The target is a putative heme iron utilization protein from Actinomycetota.

Target sequence: MSNPFTADVIAAITKHMNHDHADDTLLICRGVGGRPTATAARMLTFDGDGGDYAVTVDGTEEEIRIPWERPLRERPEVRPEIVRLYRESAAALHARA

Starting antibody Fv, with heavy (HC) and light (LC) chains each numbered sequentially: VH: QVQLQQPGAELVKPGASVKLSCKASGYTYTVYYMHWVKQRPGRGLEWIGRIFPVFGFTAYNEKFKSKATLQVDKPSSTAYMQLSSLTSEDSAVYYCARDEPLLPSLEDYWGQGTTLTVSS VL: QAVVTQESALTTSPGETVTLTCRSSTGAVTDDYDTNWVQEKPDHLFTGLIGGDGERVPGVPARFSGSLIGDKAALTITGGQTEDEAIYFCALLHFRKTVFGGGTKLTVL

The two are predicted to dock like this:
Amino acid sequence: MSNPFTADVIAAITKHMNHDHADDTLLICRGVGGRPTATAARMLTFDGDGGDYAVTVDGTEEEIRIPWERPLRERPEVRPEIVRLYRESAAALHARA
Amino acid sequence: QVQLQQPGAELVKPGASVKLSCKASGYTYTVYYMHWVKQRPGRGLEWIGRIFPVFGFTAYNEKFKSKATLQVDKPSSTAYMQLSSLTSEDSAVYYCARDEPLLPSLEDYWGQGTTLTVSS
Amino acid sequence: QAVVTQESALTTSPGETVTLTCRSSTGAVTDDYDTNWVQEKPDHLFTGLIGGDGERVPGVPARFSGSLIGDKAALTITGGQTEDEAIYFCALLHFRKTVFGGGTKLTVL
């Protein structure tokens, strides 16, 4: 299935996340992304089904994929899903007693 | 109920240091940014910096990098800002403000502010 | 260092629409920026109005809206009310740093 998002939309969103929200991206990758010891993360790309991230664990970069809760088709849907991933990740990390 | 509690006033002498506190309650402290903002009469608001408590990561206004140090104490849900080498130019009201990460960047809850007076 | 400029003062009347603007010295305010609007009422009462996505903070009256107009960010109060008399600050977030504007004192007569 083709990506419903254009290259320009993907570039704009990933640039924004990586320049202004890198700390938030790291928290998402530590939480929902399942990499609790990650030291760095950046958003590489996304499509209608999820986003791909580069994550640094123990000095080694790996790529991981984090799915959306449901398929997305339009740009305004992306920000709410990223916020949801952040909130779930924050809850998961807080619950580690 | 989200609350940010700051002491109302501090009186200090020039050349001293002070550590201002901001105690948070009613939310998961570690995963929201905490900003510090300076307000002087007639001079508007100046952003000092922010801290992300879960990682301890900071960002500062370059003007304040040698003046202010931001810290957190996670167990007490308390943010601190230390101001060093105080002068009369540091007399101001200082606010802490919570920011929900990502979008939107809101600074949605503010403390009532601590009035710092630097006087001999 | 960026300088963020706002009108120093504006006057309006109840029921009128007023628009406050926010300009950056480094160039046009685009959708690359998170632009926030904050209201200050007497006794240092600060309330967030518009978040970085351009949407109202929950609980903020519908008469407040944020937008981009030309190369500036704008706060529009549609049908202003006497309780809207306040100082309004914009704040621009770029590269993890925030710069506040000088504030606009809005008088409602």

All structures and binding effects here are computed predictions, not measurements.

## Trial 1: LC 34

The edit is LC aspartate 34 to glutamate. The aspartate only grazes target His16, His21 and Arg79. The change is predicted to improve binding and is kept. Glu34 hydrogen-bonds to target His21, probably thanks to its longer reach, although LC Asp53 loses its salt bridge to target Arg79.

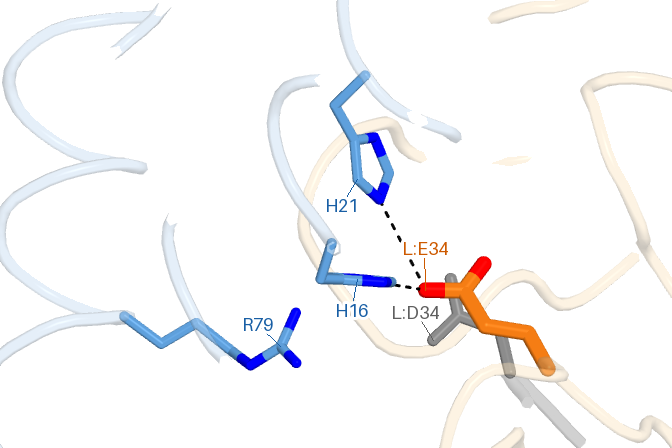
LC aspartate 34 (gray) to glutamate (orange), with target His16, His21 and Arg79 (blue). Throughout, dashed lines are the polar contacts of just the one model drawn; the description keeps to bonds found in a majority of the models.

## Trial 2: HC 31

HC valine 31 to isoleucine enlarges a residue that rests on target Ala90 and hydrogen-bonds through its backbone to target Tyr86. Predicted binding is essentially unchanged, so valine stays. Both contacts persist, and the extra carbon appears to add little.

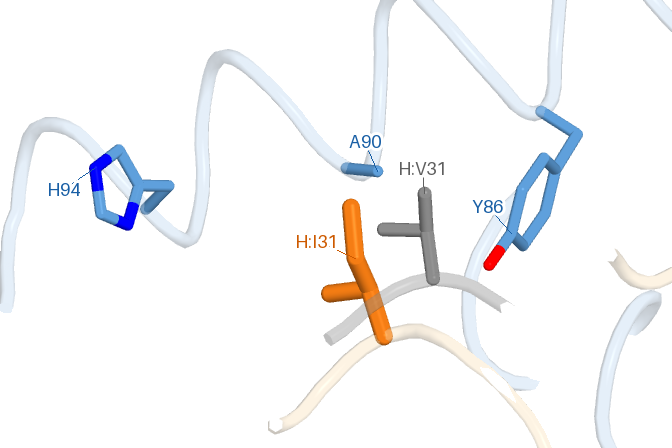
HC valine 31 to isoleucine, with target Tyr86, Ala90 and His94.

## Trial 3: HC 30, 33 and 52

The HC edits are threonine 30 to tyrosine, tyrosine 33 to histidine and phenylalanine 52 to isoleucine. Thr30 has no stable partner, Tyr33 hydrogen-bonds to target Asp24, and Phe52 lies against target Asp23, Leu27 and Tyr86.

The set is predicted to be advantageous and is carried forward. Tyr30 covers target Ala90, Ala91 and His94, His33 hydrogen-bonds to target Asp24 and Tyr86, and Ile52 retains only target Asp23. HC Val31 shifts to target Arg87, giving up its backbone bond. The gains plausibly outweigh the losses, but no single edit can be credited.

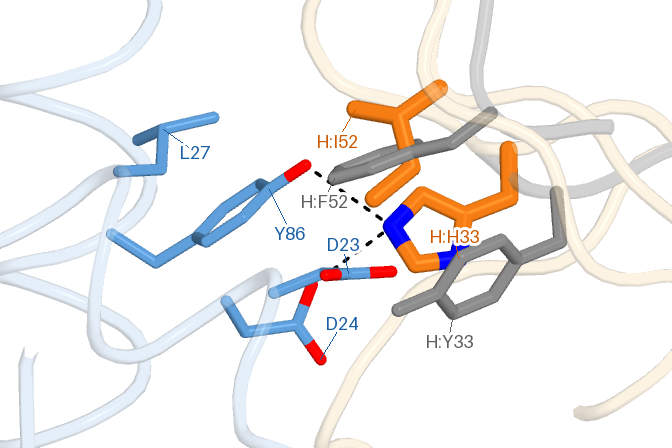
HC phenylalanine 52 to isoleucine and tyrosine 33 to histidine, with target Asp23, Asp24, Leu27 and Tyr86.

## Trial 4: HC 33 and 102, LC 95

HC histidine 33 to leucine and leucine 102 to serine accompany LC phenylalanine 95 to histidine. His33 bonds to target Asp24 and Tyr86, while Leu102 nestles among target Met17, His21, Asp24, Ile82, Val83 and Tyr86. Phe95 contacts target His19 and Asp20.

Predicted binding is reduced, and the edits are dropped. Leu33 loses both hydrogen bonds, Ser102 bonds to target Asp24 but abandons most of the pocket, and His95 preserves the old contacts. Lost bonds and nonpolar packing probably both contribute.

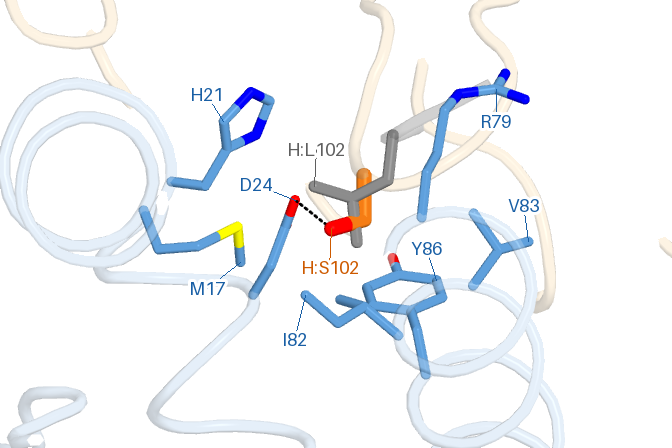
HC leucine 102 to serine, with target Met17, Asp24, Ile82 and Tyr86.

## Trial 5: HC 57 and 103

This trial pairs HC phenylalanine 57 to lysine with HC leucine 103 to tyrosine. Phe57 touches target Asp23 and Leu26, and Leu103 touches target Val83. The pair is predicted to be beneficial and joins the best design so far. Lys57 lies against target Asp23, and Tyr103 against target His16 and Arg79. Either complementary charge or the ring's broader surface could help.

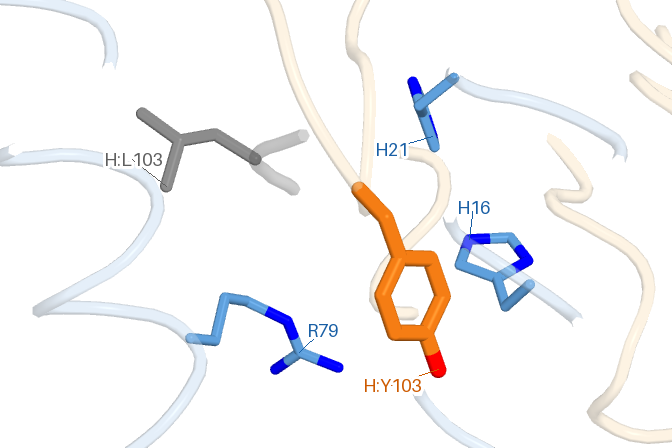
HC leucine 103 to tyrosine, the old binder overlaid on the new pose, with target His16, His21 and Arg79.

## Trial 6: HC 31, 52 and 103

The HC edits are valine 31 to threonine, isoleucine 52 to arginine and tyrosine 103 to glutamate. Val31 meets target Arg87, Ile52 target Asp23, and Tyr103 target His16 and Arg79. The combination is predicted to be severely damaging and is discarded. No reliable pose emerges, so contacts cannot explain the result.

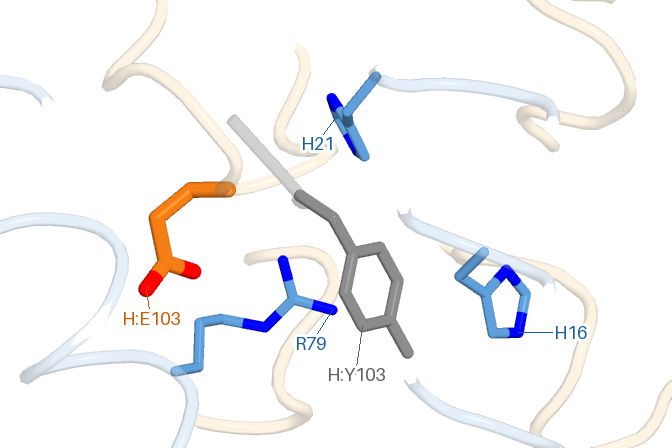
HC tyrosine 103 to glutamate, with target His16, His21 and Arg79.

## Trial 7: HC 30 and 102

HC tyrosine 30 to arginine comes with HC leucine 102 to phenylalanine. Tyr30 covers target Ala90, Ala91 and His94, and Leu102 occupies the pocket around target Met17 and Ile82. The pair is predicted to impair binding greatly and is dropped. Both replacements retain those neighbours, but HC His33 loses its bond to target Tyr86. The larger ring may displace the binder, though Arg30 could also be responsible.

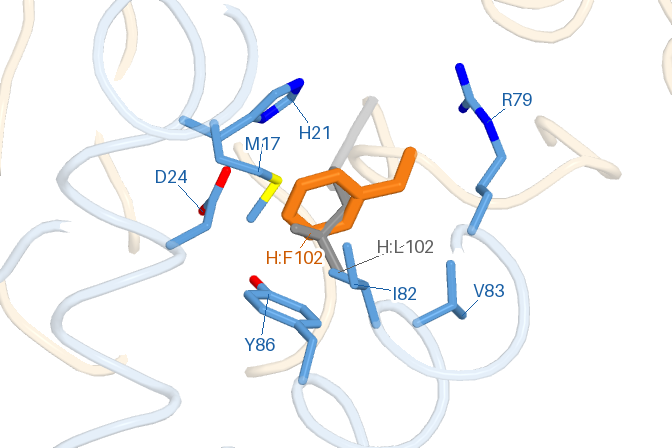
HC leucine 102 to phenylalanine, with target Met17, His21, Ile82 and Tyr86.

## Trial 8: HC 31, 52 and 102

Here the HC edits are valine 31 to isoleucine, isoleucine 52 to tyrosine and leucine 102 to tyrosine. The old residues touch target Arg87, Asp23 and the Met17 pocket, respectively. Predicted binding is sharply reduced, and nothing is kept. The binder cannot be placed with confidence, leaving an overfilled pocket as only a guess.

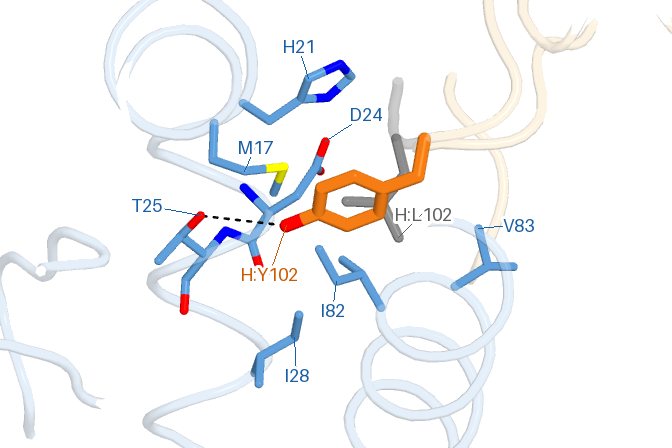
HC leucine 102 to tyrosine, with target Met17, His21, Ile82 and Val83.

## Trial 9: HC 29, LC 96

HC tyrosine 29 to phenylalanine joins LC arginine 96 to tyrosine. Tyr29 lacks a consistent contact, while Arg96 touches target Asp20 and Ala22, its backbone bonding to the aspartate. The pair is predicted to be neutral and is not adopted. Phe29 stays unengaged, and Tyr96 meets target Asp20 without the bond, suggesting that arginine is dispensable.

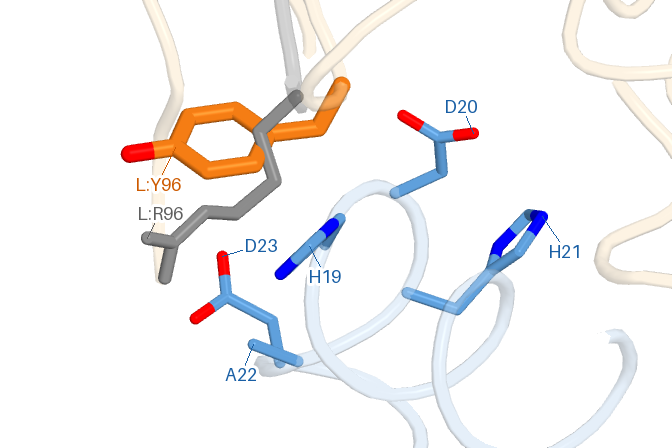
LC arginine 96 to tyrosine, with target His19 through Asp23.

## Trial 10: HC 58 and 101

The HC edits are threonine 58 to methionine and proline 101 to isoleucine. Thr58 skims target Asp23, and Pro101 rests on target Tyr86. They are predicted to be deleterious and are set aside. Met58 finds no partner and Ile101 retains target Tyr86, but HC Ile52, Val54 and Leu102 all lose some packing. Proline's rigidity may help position the binder.

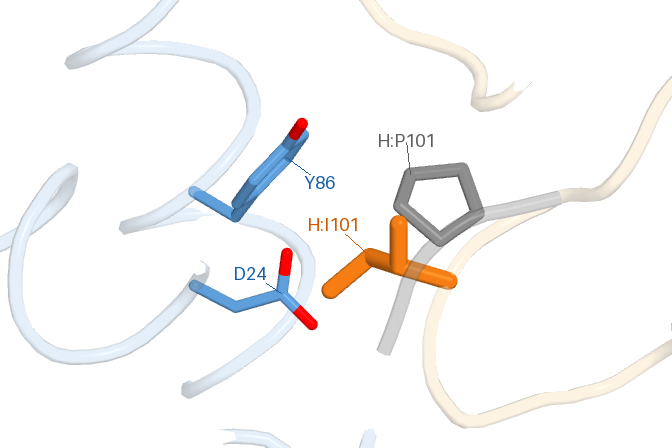
HC proline 101 to isoleucine, with target Asp24 and Tyr86.

## Trial 11: HC 30, LC 34 and 94

HC tyrosine 30 to asparagine accompanies LC glutamate 34 to aspartate and LC histidine 94 to tyrosine. Tyr30 covers target Ala90, Ala91 and His94, Glu34 bonds to target His16 and His21, and LC His94 brushes target Asp20.

The set is predicted to be highly damaging and is rejected. Asn30 bonds to target His94 but leaves the alanines, Asp34 bonds only to target His21, and Tyr94 remains peripheral. The shorter side chains at HC 30 and LC 34 are the likely causes, the latter consistent with trial 1.

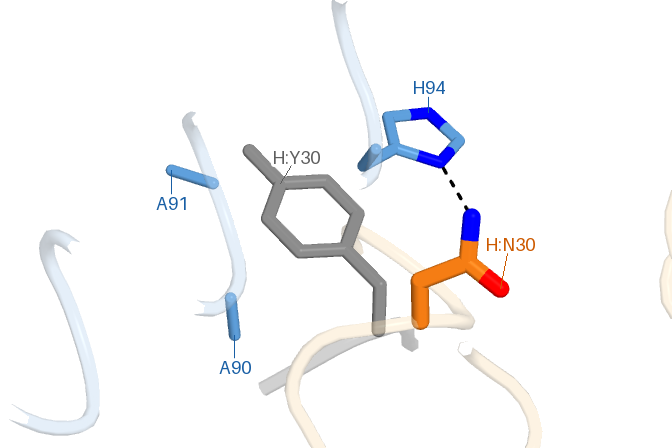
HC tyrosine 30 to asparagine, with target Ala90, Ala91 and His94.

## Trial 12: HC 103, LC 96

HC tyrosine 103 to glutamate is paired with LC arginine 96 to serine. Tyr103 touches target His16 and Arg79, and Arg96 touches target Asp20 and Ala22.

Predicted binding is improved, and both edits are kept. Glu103 only grazes target Arg79 and Val83. Ser96 retains the backbone bond to target Asp20 and adds a side-chain bond to its backbone, while HC Lys57 gains a salt bridge to target Asp23. These polar contacts may explain the gain. Glu103 alone probably does not account for trial 6.

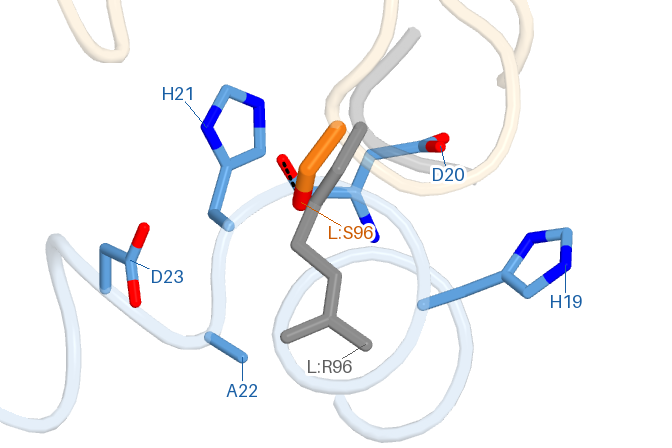
LC arginine 96 to serine, with target His19 through Asp23.

## Trial 13: HC 57

HC lysine 57 to leucine replaces a side chain that both touches and salt-bridges target Asp23. The edit is predicted to impair binding, so lysine stays. Leucine preserves the packing without the bridge, which suggests that the charge matters.

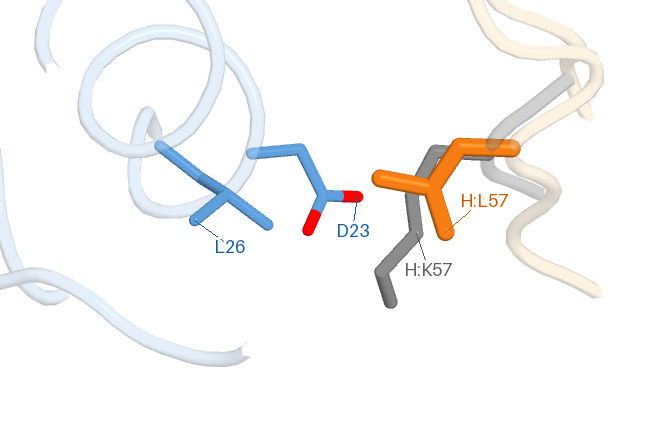
HC lysine 57 to leucine, with target Asp23 and Leu26.

## Trial 14: LC 94 and 95

The LC edits are histidine 94 to tyrosine and phenylalanine 95 to aspartate. LC His94 brushes target Asp20, while Phe95 touches target His19 and bonds through its backbone to target Asp20. The pair is predicted to be tolerated, without gain, and the best design so far stands. The contacts persist, plausibly because a backbone bond needs no particular side chain.

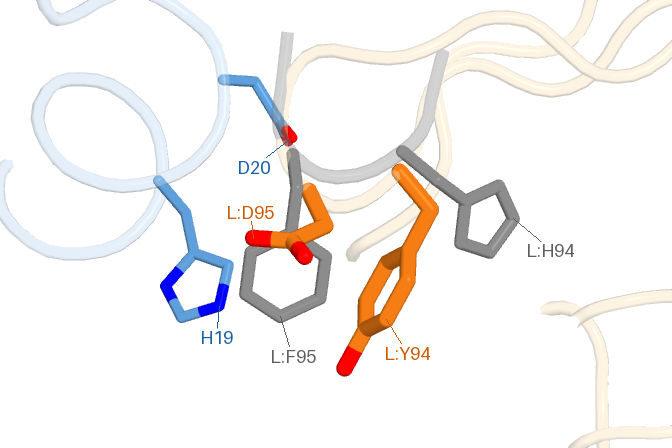
LC histidine 94 to tyrosine and phenylalanine 95 to aspartate, with target His19 and Asp20.

## Trial 15: HC 55 and 103, LC 95

HC phenylalanine 55 to glutamine and glutamate 103 to tyrosine join LC phenylalanine 95 to aspartate. Phe55 lies on target Leu26, Leu27 and Arg30, Glu103 skims target Arg79 and Val83, and Phe95 contacts target His19 and Asp20.

The set is predicted to be deleterious and is dropped. Gln55 bonds to target Arg30 but leaves Leu26, Tyr103 packs more closely, and Asp95 loses target His19. Poorer coverage of the target's leucines is a plausible cause, though it is not isolated.

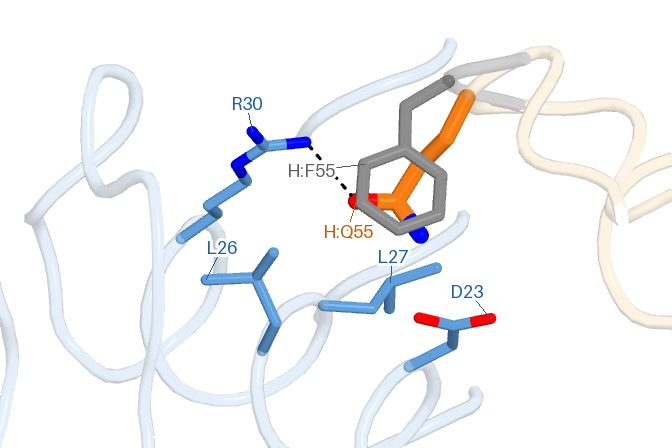
HC phenylalanine 55 to glutamine, with target Leu26, Leu27 and Arg30.

## Trial 16: HC 32

HC tyrosine 32 to arginine alters a residue with no lasting target contact. Predicted binding is reduced, so tyrosine remains. Arg32 sits near target Arg87, where the positive charges probably repel.

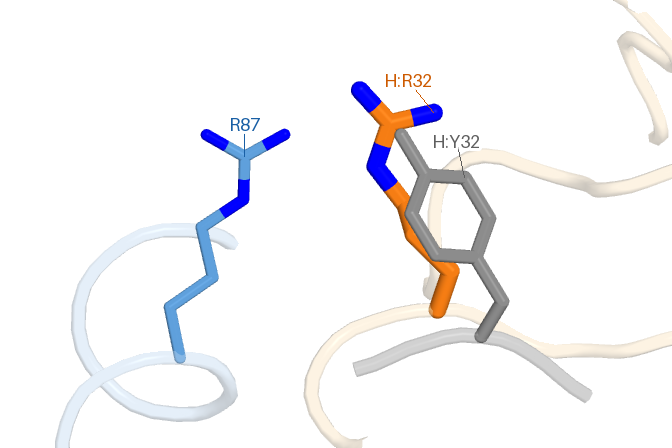
HC tyrosine 32 to arginine, with target Arg87.

## What the predictions favor

The best design overall comes from trial 12 and is predicted to bind far better than the start. It carries HC Tyr30, His33, Ile52, Lys57 and Glu103, with LC Glu34 and Ser96.

Final design: VH: QVQLQQPGAELVKPGASVKLSCKASGYTYYVYHMHWVKQRPGRGLEWIGRIIPVFGKTAYNEKFKSKATLQVDKPSSTAYMQLSSLTSEDSAVYYCARDEPLEPSLEDYWGQGTTLTVSS VL: QAVVTQESALTTSPGETVTLTCRSSTGAVTDDYETNWVQEKPDHLFTGLIGGDGERVPGVPARFSGSLIGDKAALTITGGQTEDEAIYFCALLHFSKTVFGGGTKLTVL

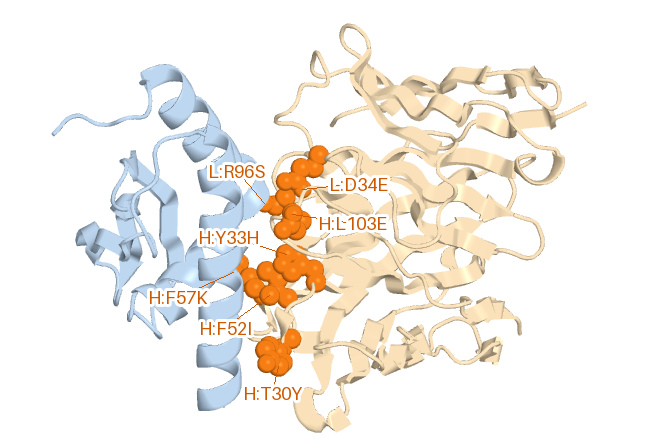
The final complex, with the target pale blue, the binder pale orange and changed side chains as orange spheres.

The predictions favor a medium-sized nonpolar residue, HC Leu102, in the pocket by target Met17, Ile82 and Tyr86, with HC Pro101 beside it. Aromatic rings appear to suit the flanking helical surfaces: HC Tyr30 over target Ala90, Ala91 and His94, and HC Phe55 over target Leu26 and Leu27. These preferences rest on combined edits.

Polar positions call for matched charge and reach. HC Arg50 and Lys57 pair with target Asp23, and HC Glu100 with target Arg87. Hydrogen bonds link HC His33 to target Asp24 and Tyr86, LC Glu34 to target His16 and His21, and LC Ser96 to target Asp20. LC 94 and 95 seem more permissive.

The predictions argue against removing the charge at HC 57, shortening LC 34 or placing arginine at HC 32. More tentatively, they disfavor serine or aromatic rings at HC 102, and giving up the rings at HC 30, 55 and 101.